An exposed methionine on a helix of the target, a protein adenylyltransferase, sat among several side chains of a 68-residue, three-helix minibinder. Mutants of this binder were ranked in turn against the current lead, the best design up to that point. All structures and outcomes were computed from models of the interface, and none was measured.

Target sequence: MRDPYLYDDIPILRNKLGIRNQVLLDNAEADYVVYRLKDLALNPLSGDYHTGHLLGMHEYIFGDLYEWAGIPRTISIYKEEDVLGGQSVEYSDPFDIVNDVHHTLSDMRAKKWIDMTRQQQALEFCDSLACLWKIHPFREGNTRTTITFCCQFADEMGFPLDRKLFEENSMYVRTALVAYNAFFADGTDFSKKEYLRKIVYDALG

Starting binder: DPDEAGLPPEELARRKARREYKRDMMAMMRRYYFAGLPFDDAAYEKMLRRARAFSEEDGDERARLAFW

## Mutant 1: positions 63 and 67

The variant with p.Ala63Lys and p.Phe67Tyr seemed, in the prediction, to bind about as strongly as the starting design, which stayed the current lead. Binder Ala63 had grazed target Val34, and lysine found no lasting partner. Binder Tyr67 still lay against the exposed methionine, target Met171, while packing replaced a backbone hydrogen bond to neighbouring Ser170.

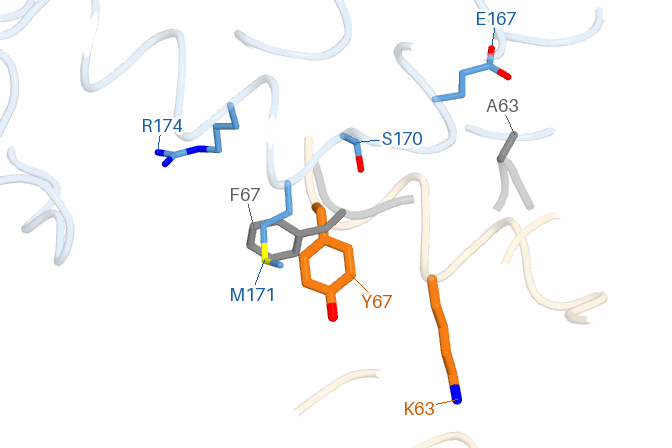
Edits p.Ala63Lys and p.Phe67Tyr, with old side chains gray, new ones orange, and target Glu167, Ser170, Met171 and Arg174 blue. Each close-up shows one of several predicted models, with close polar atoms joined by dashes; a bond that most other predictions lack is treated as absent in the text.

## Mutant 2: position 39

For p.Phe39Ser, the computed call was worse. The binder's loop phenylalanine had rested on target Tyr195 and Lys198, whereas serine reached only Glu194. Losing that nonpolar cover probably explained the cost.

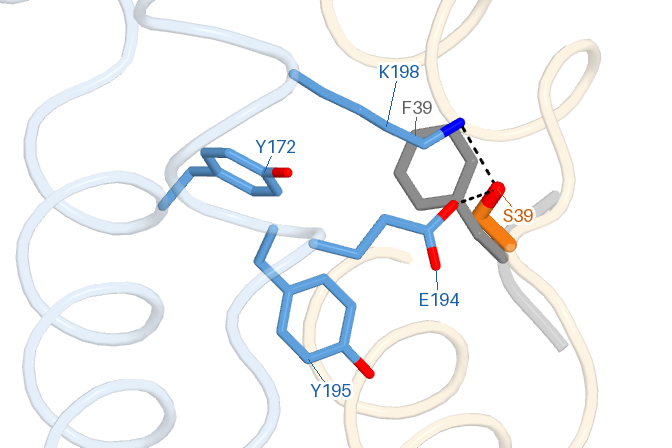
Edit p.Phe39Ser with target Glu194, Tyr195 and Lys198.

## Mutant 3: position 48

If the binder took on p.Leu48His, its engagement was predicted to be severely impaired. Leu48, on the binder's second helix, had touched target Leu165. The mutant could not be placed reliably, so a mismatch between polar histidine and this greasy spot remained an inference.

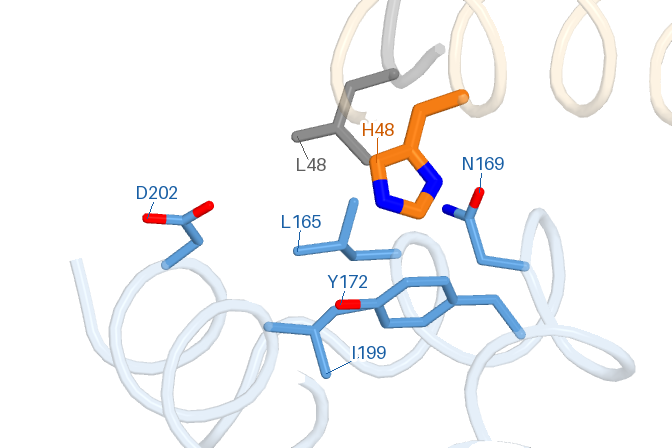
Edit p.Leu48His with target Leu165, Asn169 and Tyr172.

## Mutant 4: position 29

Our model suggested that p.Met29Phe enhanced recognition, and this mutant became the current lead. On the binder's first helix, phenylalanine kept methionine's contacts with target Tyr172, Thr175 and Tyr195 and added Val83 and Ala176. A broad, rigid ring probably filled this tyrosine-lined patch better than a flexible chain.

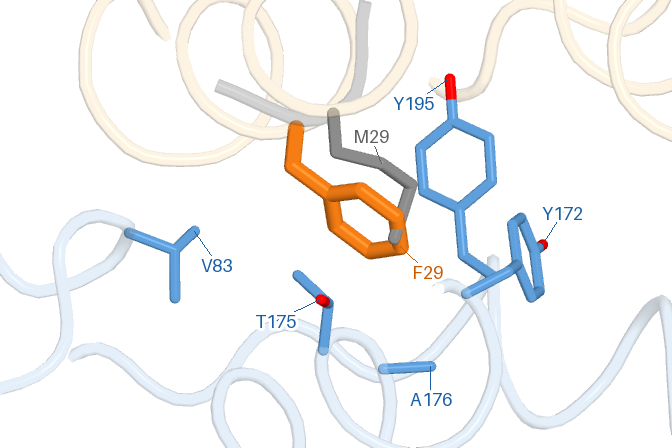
Edit p.Met29Phe with target Val83, Tyr172, Thr175, Ala176 and Tyr195.

## Mutant 5: positions 51 and 68

The bottom line on p.Ala51His with p.Trp68Tyr was much poorer predicted binding. Binder Ala51 had skimmed target Glu168 and Asn169, while the binder's terminal Trp68 had nestled among target Thr143, Arg144, Ile147, Phe166 and Ser170. No trustworthy arrangement emerged, and crowding by histidine, the smaller terminal ring, or both could have been responsible.

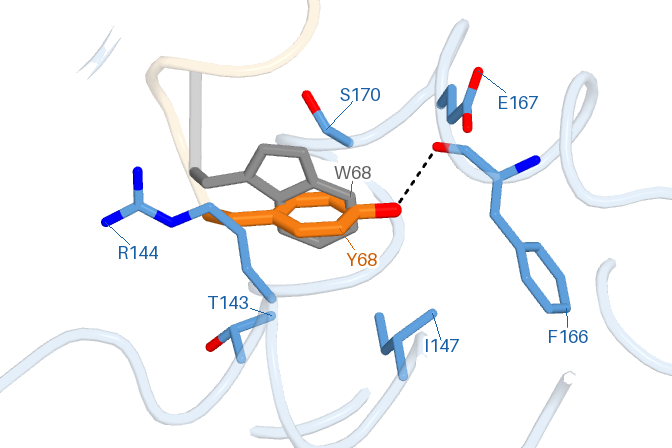
Edit p.Trp68Tyr with target Thr143, Arg144, Ile147 and Phe166.

## Mutant 6: position 45

The modelled p.Glu45Tyr variant seemed to bind about as strongly as the current lead and was set aside. The edit removed a negative charge near target Asp202, and tyrosine leaned on target Lys198 and hydrogen-bonded to it. The contacts did not explain why this attractive exchange brought no gain.

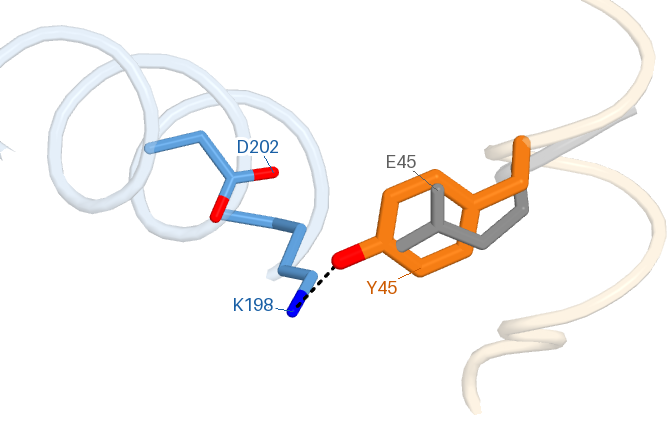
Edit p.Glu45Tyr with target Lys198 and Asp202.

## Mutant 7: position 32

For p.Tyr32Gln, the predicted call was no real difference, so tyrosine stayed. It had covered target Lys192, Glu194 and Tyr195 and hydrogen-bonded to Lys193 and Glu194. Glutamine met only Tyr195, through packing and a hydrogen bond, suggesting that the wider network was dispensable.

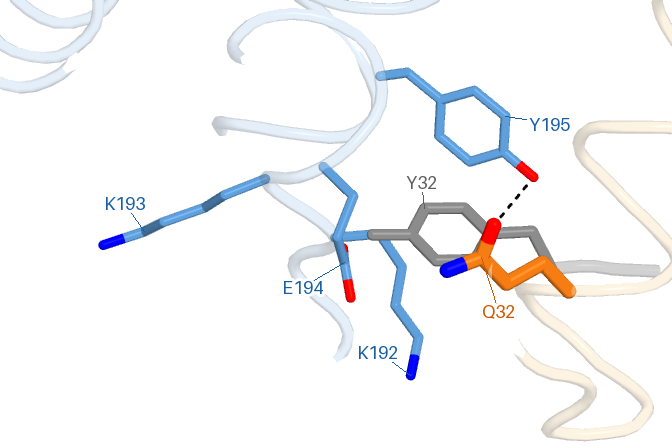
Edit p.Tyr32Gln with target Lys192, Lys193, Glu194 and Tyr195.

## Mutant 8: position 33

If the binder took on p.Tyr33Ser, its engagement was expected to be preserved. Tyrosine had spanned target loop residues Val83, Leu84, Ala182, Phe190 and Lys192, while serine merely brushed Lys192. The current lead stood, and the lesson was that a well-connected residue need not be essential.

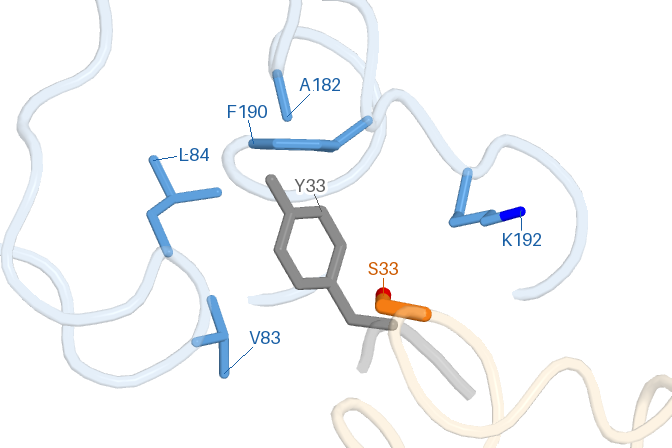
Edit p.Tyr33Ser with target Val83, Leu84, Phe190 and Lys192.

## Mutant 9: positions 29 and 48

Our model suggested that p.Phe29Leu with p.Leu48His greatly hindered recognition. Binder Phe29 had occupied the tyrosine-lined patch, and binder Leu48 had met target Leu165 and Asn169. The mutant's placement was unreliable, as with p.Leu48His alone, so histidine was a plausible cause.

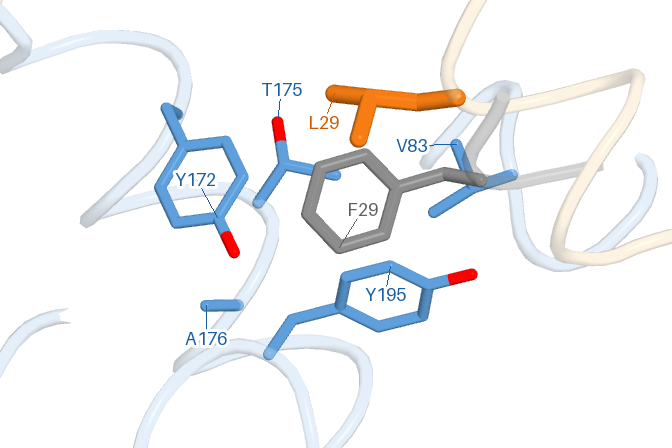
Edit p.Phe29Leu with target Val83, Tyr172 and Tyr195.

## Mutant 10: position 26

The bottom line on p.Met26Leu was essentially unaffected predicted binding, and methionine stayed. It had pressed on target Met171 and Thr175, whereas leucine only just reached Asp82 and Thr175. New contacts from binder Met25 and Phe29 may have compensated.

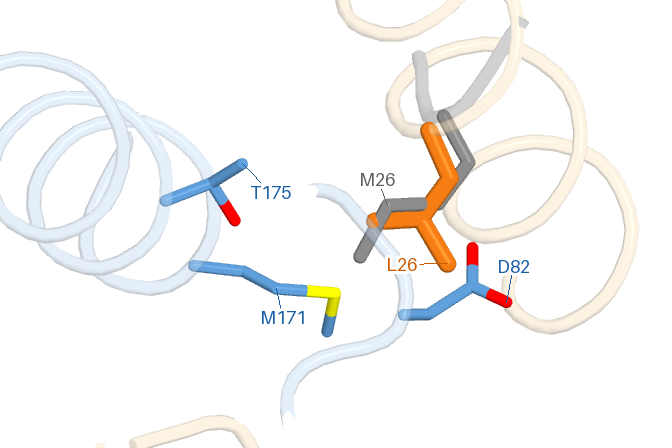
Edit p.Met26Leu with target Asp82, Met171 and Thr175.

## Mutant 11: position 29

The p.Phe29Leu variant seemed, by computation, to bind less strongly than the current lead. Leucine retained target Tyr172 and Thr175 but lost Val83, Ala176 and Tyr195. With both methionine and leucine ranked below phenylalanine, the ring's reach and shape apparently mattered beyond hydrophobicity.

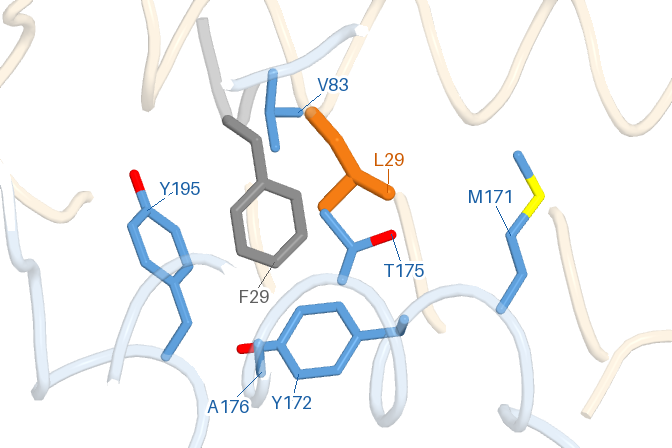
Edit p.Phe29Leu with target Val83, Tyr172, Thr175, Ala176 and Tyr195.

## Mutant 12: positions 34 and 65

For p.Phe34Gln with p.Leu65Tyr, the computed call was better, and both edits joined the current lead. Binder Phe34 had lain across target Val83, Leu84 and Gly85. Glutamine instead hydrogen-bonded to the backbone of target Asp82 and Val83, a natural role for an amide beside a loop.

On the binder's third helix, Leu65 had touched target Val34, but Tyr65 had no consistent partner in this model. Nearby binder Phe67 gained contacts with target Thr143, Arg144 and Ile147. Neither edit was tested alone, so neither could take the credit.

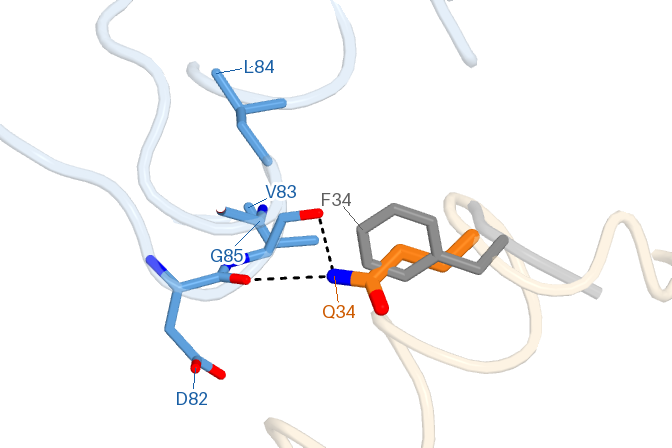
Edit p.Phe34Gln with target Asp82, Val83, Leu84 and Gly85.

## Mutant 13: position 51

If the binder took on p.Ala51Ser, its engagement was predicted to suffer greatly. Alanine had sat lightly against target Glu168 and Asn169. Serine gained a hydrogen bond to Asn169, but binder Tyr32 lost one to target Glu194, and binder Asp40 and Tyr44 lost contacts with target Tyr195. Accommodating even a hydroxyl here may have unsettled the wider interface.

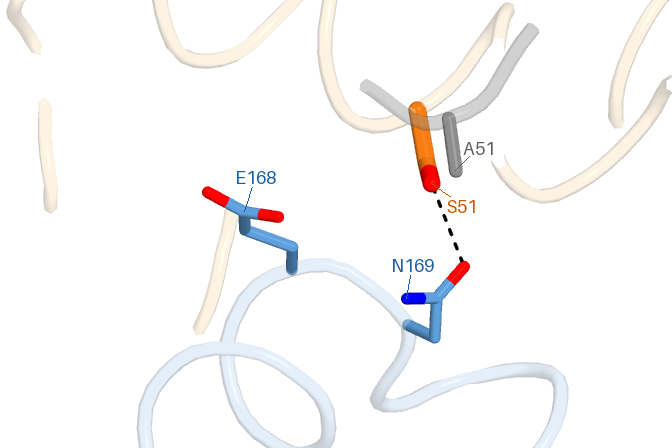
Edit p.Ala51Ser with target Glu168 and Asn169.

## Mutant 14: position 55

Our model suggested that p.Ser55Leu strongly hindered recognition. Serine had hydrogen-bonded to target Glu168, which leucine could only rest against. Binder Leu48 and Arg52 also lost their packing on target Leu165 and Glu168, respectively. A bulky hydrocarbon was probably a poor neighbour for the carboxylate.

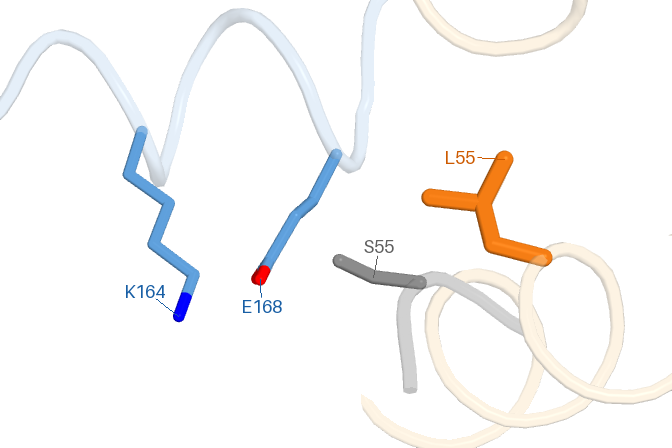
Edit p.Ser55Leu with target Lys164 and Glu168.

## Mutant 15: position 39

The bottom line on p.Phe39Leu was improved predicted binding, making this the current lead. Leucine kept the ring's target partners, Glu194, Tyr195 and Lys198, but the binder shifted. Its Asp3, Leu7 and Arg15 reached target Val23, while its Met25 and Met28 left target Tyr172. A smaller nonpolar side chain may have allowed better seating while keeping the cover that serine had lost.

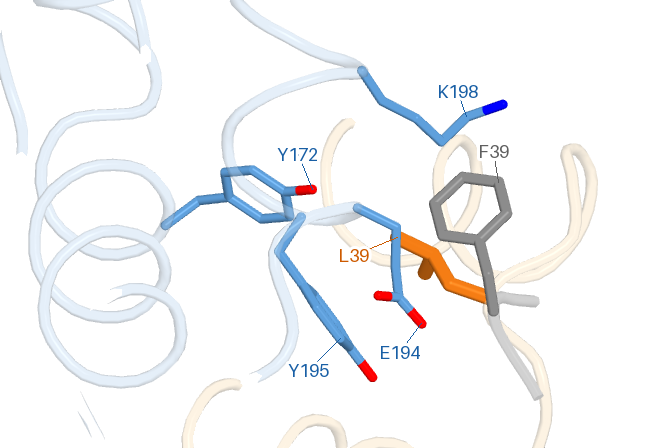
Edit p.Phe39Leu with target Glu194, Tyr195 and Lys198.

## Mutant 16: position 28

The p.Met28Arg variant seemed, in the model, to bind less strongly than the current lead. Neither side chain stayed in touch with the target, so local contacts offered no explanation. Farther away, binder Gln34 lost its packing on target Val83, and binder Trp68 its backbone hydrogen bond to target Thr143.

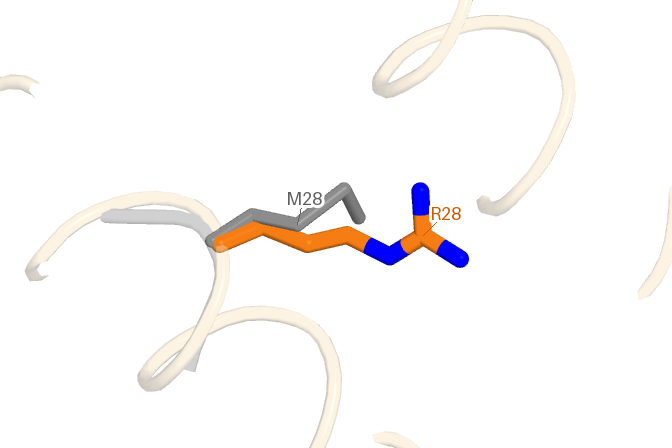
Edit p.Met28Arg, with no target residue near enough to draw.

## The overall best design

The best design was mutant 15, carrying p.Met29Phe, p.Phe34Gln, p.Phe39Leu and p.Leu65Tyr. It ranked far above the start, with a confidently predicted interface in which binder Tyr65 now lay against target Val33, Val34 and Leu37 and hydrogen-bonded to Glu167.

Final binder: DPDEAGLPPEELARRKARREYKRDMMAMFRRYYQAGLPLDDAAYEKMLRRARAFSEEDGDERARYAFW

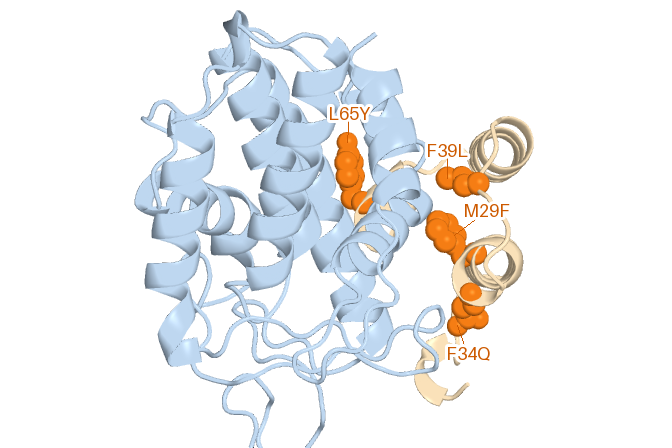
The final complex, with the target pale blue, the binder pale orange and side chains that differ from the start as orange spheres.

## What the predictions favored

The predictions favored an aromatic ring at binder position 29, against target Tyr172 and Tyr195, and a medium-sized nonpolar side chain at binder position 39. Along the binder's second helix, they preferred nonpolar Leu48, tiny Ala51 and small, polar Ser55. Binder Gln34 and Tyr65 were supported only as a pair. Binder Trp68 looked like an anchor, though it was never edited alone, while the edits tried at binder positions 26, 32, 33, 45, 63 and 67 made little difference.

The binder choices most worth avoiding were histidine at 48, serine at 51, leucine at 55, and His51 paired with Tyr68. Leucine at 29, serine at 39 and arginine at 28 also carried plain predicted costs.